Mutating a minibinder against an Aphanomyces SCP domain-containing protein

The starting design is an 85-residue minibinder that lays two helices and the loop after them against an SCP domain-containing protein from Aphanomyces, represented here by what may be a single domain. All structures are computed, so every effect on binding is a prediction and not a measurement.

Target sequence: MTSIPPKPTDSPPSPSTPSTGTPSPYPSPSSLAPPTGMGMKDQLLYQTNKIRAAHKVGPVVWDEELAGRLQRYASTCPGFHHGGVDGNQNLATYDSCGPGKKDTNCLKKAGAAWMWYMVEEKKWNYDTNKCNGKWLECGHFANLMNLKNTAIGCGWSECGDGNFVWCNYISDGADTTIARLSGMTKEELKASLTS

Starting binder sequence: QLSPELARAAKILANFIEEFYGGDDDDDLDDDDLDSRADDILEDFVDTSFGELEGDDEDAPYKFPGGAKVKLSELKSMIKEILKR

Modelled complex:
């Protein structure tokens, strides 16, 4: 039990201070919402569900309201920092297909979901359902693979200081009793994400 | 002065290291641990990155999706420099 749901007196309410982060002005041909993300949304959802299915974990659906909140955060050009939405969030850098391009090479290459999976899956102990190191060393994997996830939403930015993607997961709790990869190798799984 | 492509590649690498390998474990590494850690990170980066190895040599060029080509030995050196900070 945590006493973290704070009483109103435990932390002073911050005014919603406009962040003074270091926004990099991009040229304003898209001062509105970011590009529709046809390559990024499709890549993120497909690869997330493909990885989950390979471990016999059920799929997630895209949550447009969650994605909208994350995209509003991403559009503030916050830099490589978690934020925008509380909860289970994974952050990655990416090298995009470029703004406004219909040709989305992003799907031809393993993306952020593979990165969150691959780096940390080798540190996961399937016998204990715990990380073999500190939790943070498996946090991206655990967030991605939580059996109780029902939805995902993501936002991304290309603000001159790097290309970043944030994904949050909606879940009905935490369950990391993840089955081992079976029926394919990790190389076969990776190849299946880009076809 | 680095080309824009190389500067972007270095930033991608630094962000990858911070997100997946940041924390106390990067402090106070001796040279052998630093070299071993850099090899592990290089392997992970090449497997997760959106680029391609051009060949099977131990020092094959790695091509970032943005076009920069960096040999694996140079990537490892960049990783070691980032880890020293």
């Amino acid at each position: 039990m945590t006493s973290i749901p704070p009483k109103p007196t435990d932390s002073p309410p911050s005014p919603s201070t406009p962040s003074t982060g270091t926004p990099s002005p991009y040229p304003s041909p898209s001062s509105l919402a970011p590009p529709t993300g046809m390559g990024m949304k499709d890549q993120l959802l497909y690869q997330t569900n493909k990885i989950r299915a390979a471990h016999k974990v059920g799929p997630v659906v895209w949550d447009e309201e969650l994605a909208g909140r994350l995209q509003r955060y991403a559009s503030t050009c916050p830099g490589f920092h978690h934020g925008g939405v509380d909860g289970n969030q994974n952050l990655a850098t990416y090298d995009s297909c470029g703004p406004g391009k219909k040709d989305t090479n992003c799907l031809k290459k393993a993306g952020a979901a593979w990165m969150w999976y691959m780096v940390e899956e080798k540190k996961w102990n399937y016998d204990t359902n715990k990380c073999n190191g500190k939790w943070l060393e498996c946090g991206h994997f655990a967030n991605l693979m939580n059996l109780k996830n029902t939805a995902i939403g993501c936002g991304w930015s290309e603000c001159g200081d790097g290309n970043f993607v944030w994904c949050n997961y909606i879940s009905d709790g935490a369950d990391t009793t993840i089955a081992r990869l079976s029926g394919m190798t990790k190389e076969e799984l990776k190849a299946s994400l880009t076809s | 002065q680095l080309s824009p492509e190389l500067a972007r590649a270095a930033k991608i690498l630094a962000n990858f290291i911070e997100e997946f390998y940041g924390g106390d474990d990067d402090d106070d590494l001796d040279d052998d641990d630093l070299d071993s850690r850099a090899d592990d990170i290089l392997e992970d980066f090449v497997d997760t990155s959106f680029g391609e190895l051009e060949g099977d040599d131990e020092d094959a060029p790695y091509k970032f999706p943005g076009g920069a080509k960096v040999k694996l030995s140079e990537l490892k050196s960049m990783i070691k420099e980032i880890l020293k900070r």

On the binder's first helix, Phe16 and Phe20 cover the target's Met115 and Val119, while Glu19 hydrogen-bonds to target His82 and His140. From the second helix, Asp44 and Asp47 form salt bridges with target Lys122 and Lys190. In the following loop, Phe50 rests against target Tyr94 and Met115. Mutations are all in the binder, and each trial builds on and is compared with the best design so far, the incumbent.

Trial 1. F20V makes the binder far less likely to bind, by the model. Phe20, on the first helix, lies against the target's Met115, Trp116, Val119 and His140, whereas the valine variant cannot be placed reliably. A short, branched side chain probably cannot reach across this largely hydrophobic patch.

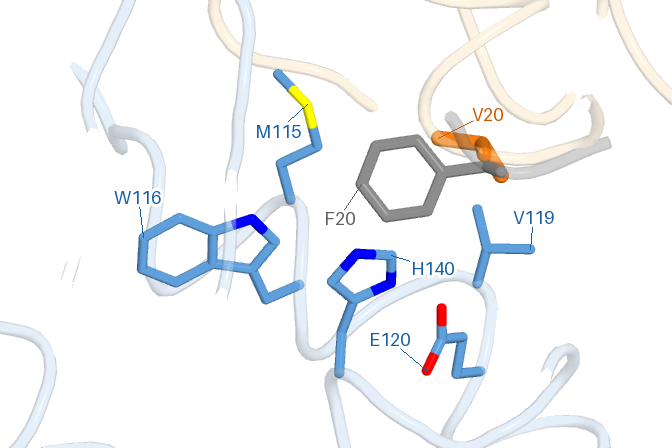
F20V beside target Met115, Trp116, Val119 and His140, with the old side chain gray, the new one orange and target residues blue. The close-ups each come from a single predicted structure, whose polar contacts are dashed; the discussion ignores those that don't recur across predictions.

Trial 2. With E19D+D24Y+D47Y+F64L, the modelled interface deteriorates sharply, leaving no trustworthy pose. Aspartate may be too short for Glu19's hydrogen bonds to the target histidines, and tyrosine cannot replace Asp47's salt bridge to target Lys190. Binder Asp24 and Phe64 only graze the target, but blame cannot be apportioned.

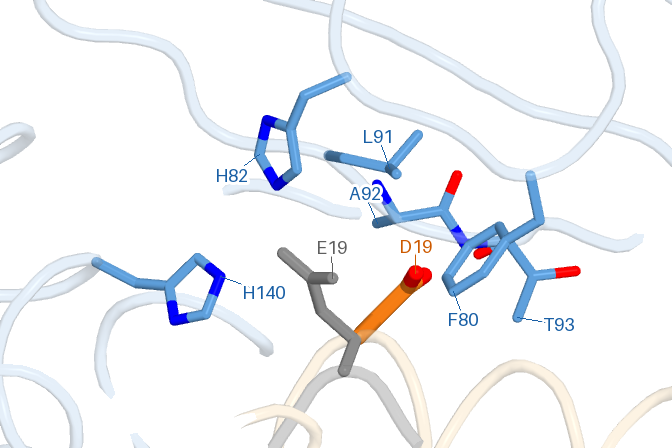
E19D laid onto the earlier design's pose, near target Phe80, His82, Leu91 and His140.

Trial 3. R8K+F16Y+E19D+F20R greatly reduces predicted binding, and no clear docking emerges. Binder Arg8 has no steady contact to lose. The other mutations shorten Glu19 and bring a hydroxyl and a charge to the hydrophobic surface around target Met115, any of which could be costly.

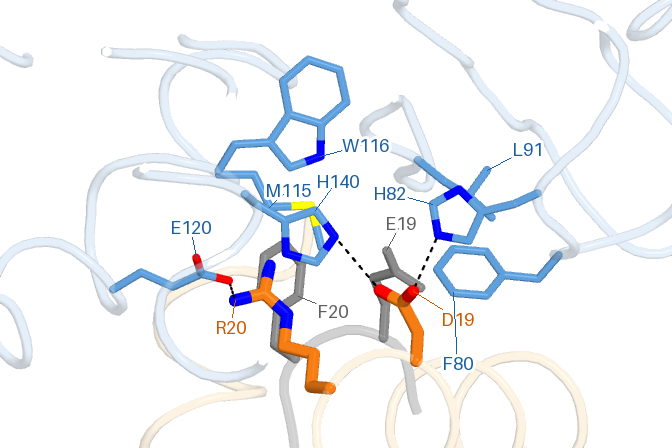
F20R and E19D with target His82, Met115, Trp116 and His140.

Trial 4. I12V+E19Y+F20Y+F50V is predicted to be very harmful. The binder's placement becomes uncertain, so no new contacts can be read. Ile12 is peripheral and Phe50 loses bulk, but I suspect the neighbouring tyrosines, which remove Glu19's carboxylate and may crowd the surface around target His140.

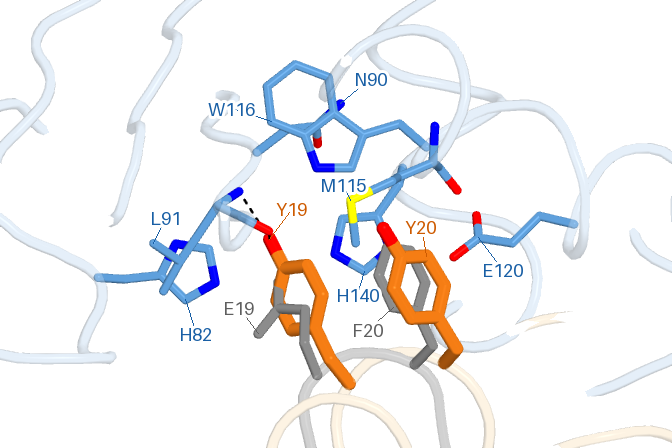
E19Y and F20Y with target His82, Leu91, Trp116 and His140.

Trial 5. Under K11H+N15F+F20L+F50Q, predicted binding falls steeply and the model settles on no pose. Binder Lys11 only brushes target Asp161, but Asn15 sits against target Phe80 and Thr93, where a ring may not fit. Leu20 keeps hydrophobicity with less reach, and Gln50 makes a loop contact polar. Their separate effects are unresolved.

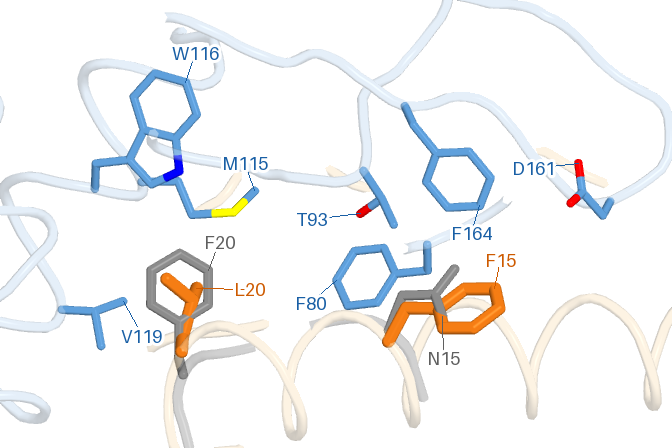
F20L and N15F with target Phe80, Thr93, Met115 and Val119.

Trial 6. N15L+F20R leaves the binder much less likely to bind, by the model, with no dependable pose. Arginine has length, but its charge seems ill suited to the target's Met115 and Trp116. The loss of Asn15's amide beside target Phe80 may also contribute.

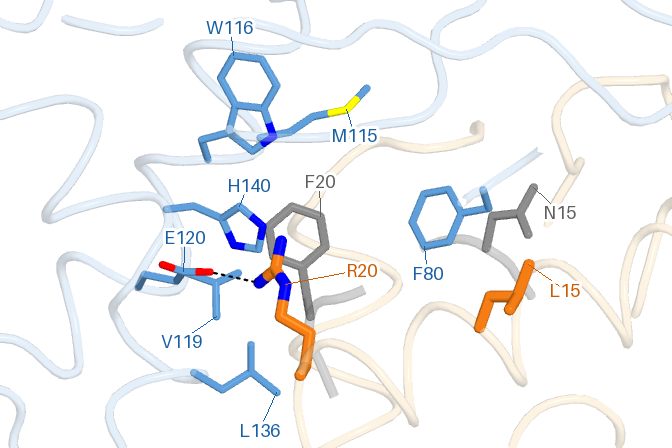
F20R and N15L with target Phe80, Met115, Trp116 and Val119.

Trial 7. For F20I+D44F, the modelled interface deteriorates severely and the docking is unresolved. Isoleucine branches near the backbone, as valine does, and may leave the same patch uncovered. Phenylalanine on the second helix also removes Asp44's salt bridge to target Lys122.

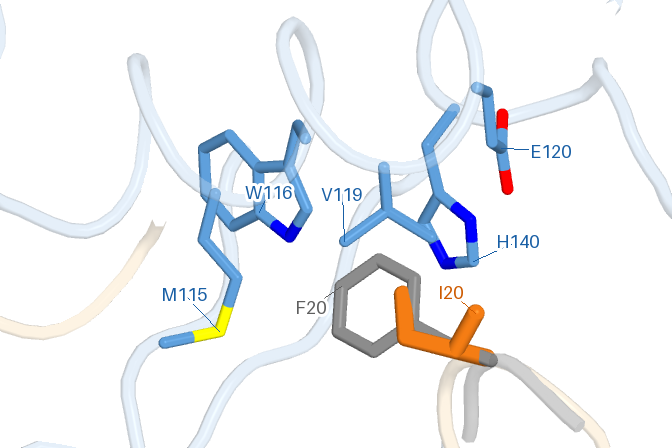
F20I laid onto the earlier design's pose, near target Met115, Trp116 and Val119.

Trial 8. F16L+S49G+G51S+P65E reduces predicted binding. Binder Leu16 touches target Thr93 instead of Met115 and Val119, and Glu65 meets target Asn163 where proline lay against Asp95. Gly49 and Ser51 make only glancing contacts. Losing Phe16's hydrophobic cover is a plausible cause, though it is not isolated. The starting design remains the incumbent.

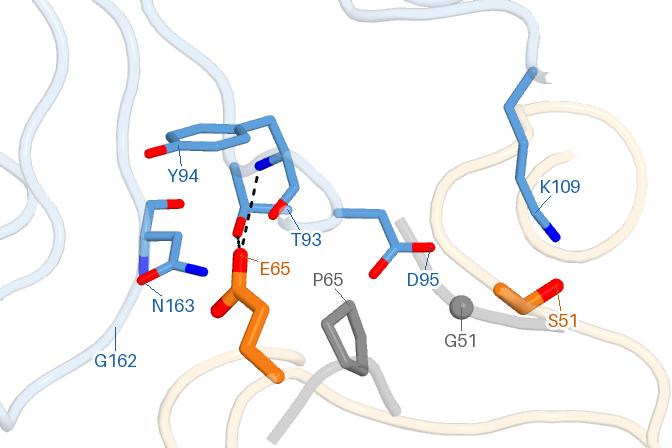
P65E and G51S, with the old binder laid onto the new pose, near target Tyr94, Asp95 and Asn163.

Trial 9. F20M+S49E improves predicted binding. Binder Met20 keeps the phenylalanine's partners and also reaches target Glu120, perhaps because a long, flexible, unbranched chain moulds to the patch. Where serine skimmed target Ala110, Glu49 hydrogen-bonds to that backbone and to Lys109, and forms a salt bridge with Lys190. Binder Asp24 also gains a bridge to target Lys123. Either mutation could be responsible, and both enter the incumbent.

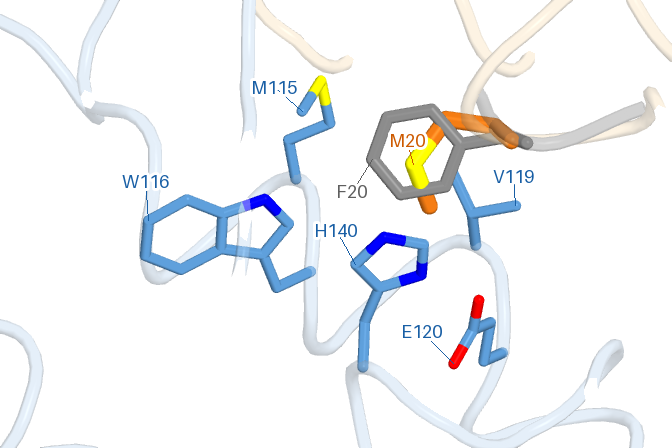
F20M with target Met115, Trp116, Val119, Glu120 and His140.

Trial 10. M20F+E49W is predicted to be harmful. The restored Phe20 touches the same target residues as methionine. Trp49, however, trades the glutamate's polar bonds for contact with target Thr93 and Met115, and binder Asp24 loses its salt bridge. These losses may explain the decline, but the two mutations remain entangled.

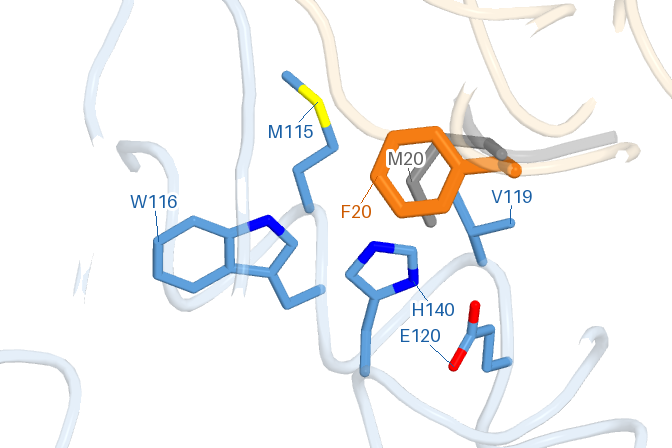
M20F with target Met115, Trp116, Val119, Glu120 and His140.

Trial 11. D44R sharply lowers predicted binding. Binder Asp44 lies against target Met118 and Val119 and pairs with Lys122, while the arginine variant has no credible pose. Replacing that attraction with a bulky positive group facing the lysine is the likely trouble.

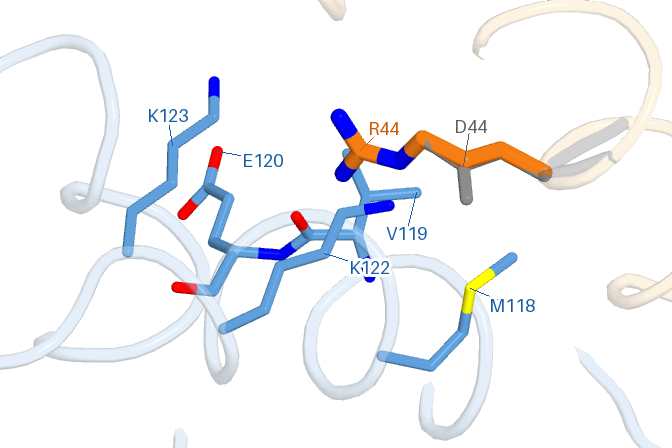
D44R laid onto the earlier design's pose, near target Met118, Val119 and Lys122.

Trial 12. With F50Q, the modelled interface improves. In the binder's loop, glutamine retains contact with target Thr93 and Met115 but gives up Tyr94, so the contacts do not explain the gain. It is carried forward. Its presence in trial 5 shows how a useful mutation can be hidden in a group.

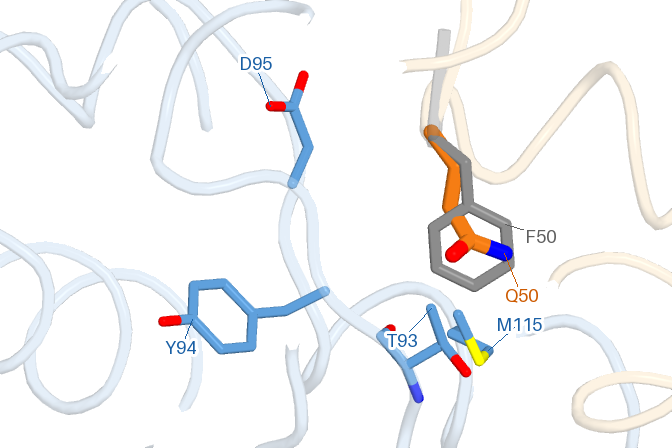
F50Q with target Thr93, Tyr94, Asp95 and Met115.

Trial 13. D44N+E49P+E52L+F64Y is predicted to be strongly harmful, and the binder loses any well-defined position. Asn44 and Pro49 remove the charges paired with target Lys122 and Lys190, and proline may also distort the loop. Binder Glu52 only skims target Lys109 and Phe64 has no steady partner, making them less obvious suspects.

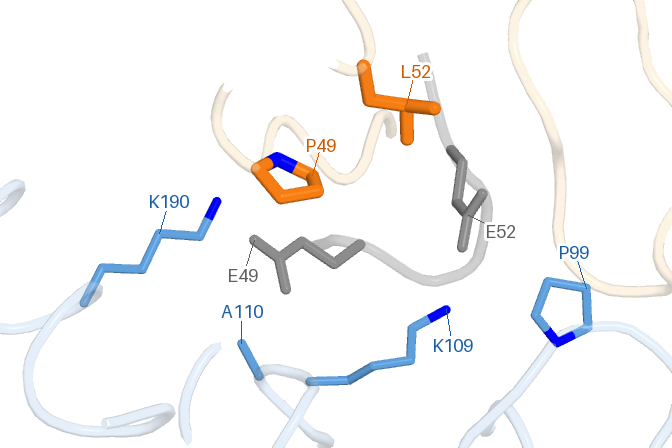
E49P and E52L laid onto the earlier design's pose, near target Lys109, Ala110 and Lys190.

Trial 14. D40E+T48A+E49G+S77K makes the binder more likely to bind, by the model. Ala48, ending the second helix, touches target Met118 as well as Met115. Gly49 surrenders the glutamate's bonds, so those are evidently dispensable here. Glu40 just reaches target Lys122, and Lys77 makes no steady contact. Binder Arg8, Glu18 and Gln50 gain hydrogen bonds to target Asn163 and the backbones of Met1 and Thr93, respectively. Smaller side chains may let the binder settle differently, but no mutation earns individual credit. All four join the incumbent.

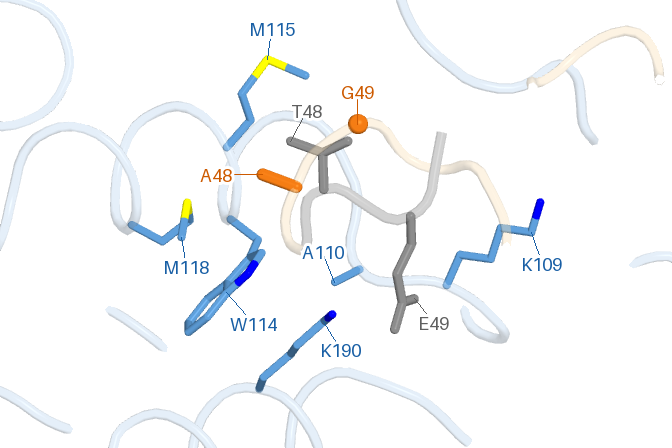
T48A and E49G with target Ala110, Met115, Met118 and Lys190.

Trial 15. After N15I+G23D+D24E+P65R, predicted binding is greatly reduced. Binder Ile15 adds contact with target Thr93 and Phe164, Asp23 meets Thr2 and Leu136, Glu24 keeps its salt bridge, and Arg65 hydrogen-bonds to Asn163. Yet binder Phe16 leaves target Val119, and the hydrogen bonds of Arg8 to Asn163 and Glu18 to Met1 disappear. The additions may come at the price of shifting the first helix.

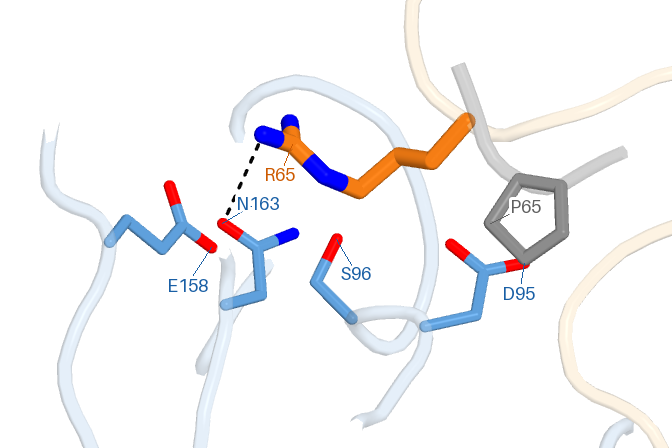
P65R with target Asp95, Ser96, Glu158 and Asn163.

Trial 16. E40Q+E52R causes the modelled interface to deteriorate markedly. Binder Gln40 still grazes target Lys122, but Arg52 loses the salt bridge that Glu52 now makes with target Lys109 and finds no steady partner. Hydrogen bonds from binder Arg8, Glu18 and Gln50 also go. Both mutations remove negative charge near lysines, which probably matters.

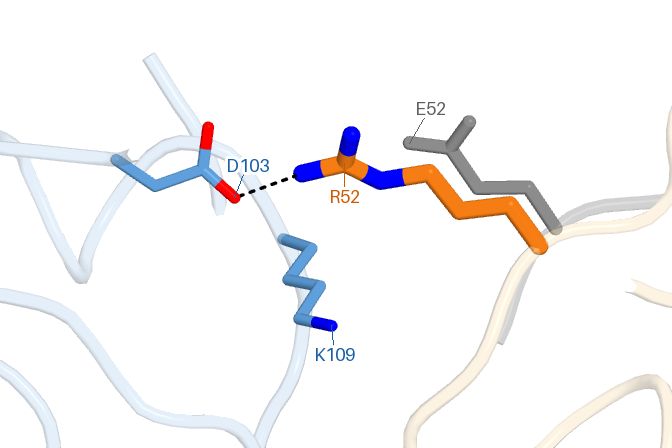
E52R with target Asp103 and Lys109.

Trial 17. E19F is predicted to be highly harmful, with no convincing pose. Binder Glu19 nestles against target Phe80 and Leu91 while hydrogen-bonding to His82 and His140. A phenyl ring cannot supply those bonds, and the failures of designs carrying aspartate or tyrosine fit a need for both reach and a carboxylate.

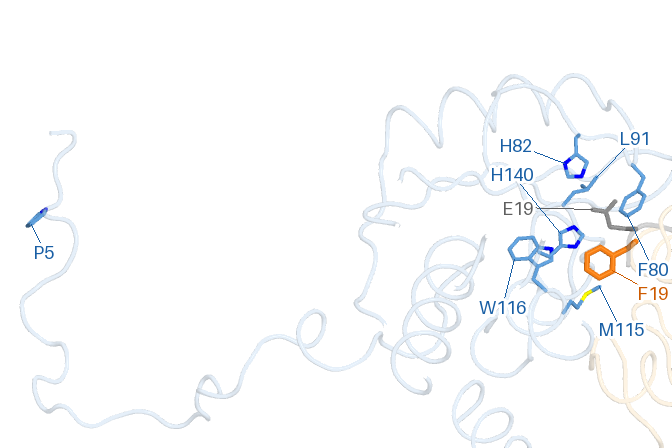
E19F with target Phe80, His82, Leu91 and His140.

The best design comes from trial 14 and carries F20M+D40E+T48A+S49G+F50Q+S77K relative to the start. Its predicted binding is far better, and its interface is modelled with confidence.

Final binder sequence: QLSPELARAAKILANFIEEMYGGDDDDDLDDDDLDSRADEILEDFVDAGQGELEGDDEDAPYKFPGGAKVKLSELKKMIKEILKR

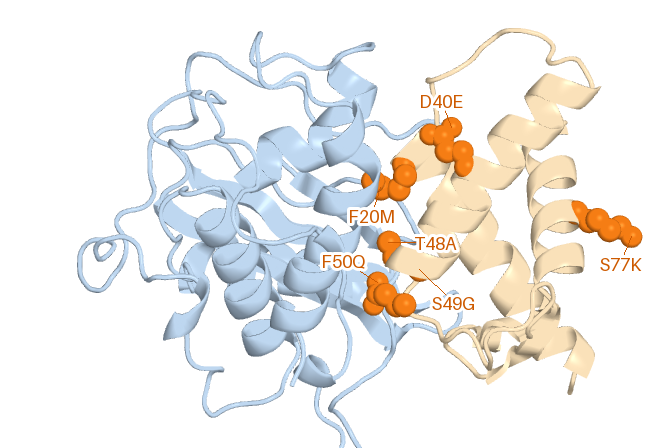
The whole final complex, with the target pale blue, the binder pale orange and side chains that differ from the start as orange spheres.

The predictions favor a binder whose first helix presents glutamate at 19 to the target's His82 and His140, and hydrophobic side chains to the patch around Met115 and Val119. That means phenylalanine at binder position 16 and methionine or phenylalanine at 20, with methionine's advantage never isolated. They also favor acids at 44, 47 and 52, facing target Lys122, Lys190 and Lys109. Glutamine is preferred to phenylalanine at 50, where it finally hydrogen-bonds to the backbone of target Thr93 and Asp95, and small residues are accommodated at 48 and 49.

The clearest things to avoid, by the model, are valine at 20, phenylalanine at 19 and arginine at 44. Other branched or polar residues at 20, hydrophobic replacements for Asn15 and a positive charge at 52 also look unfavorable, though these were tested only alongside other mutations.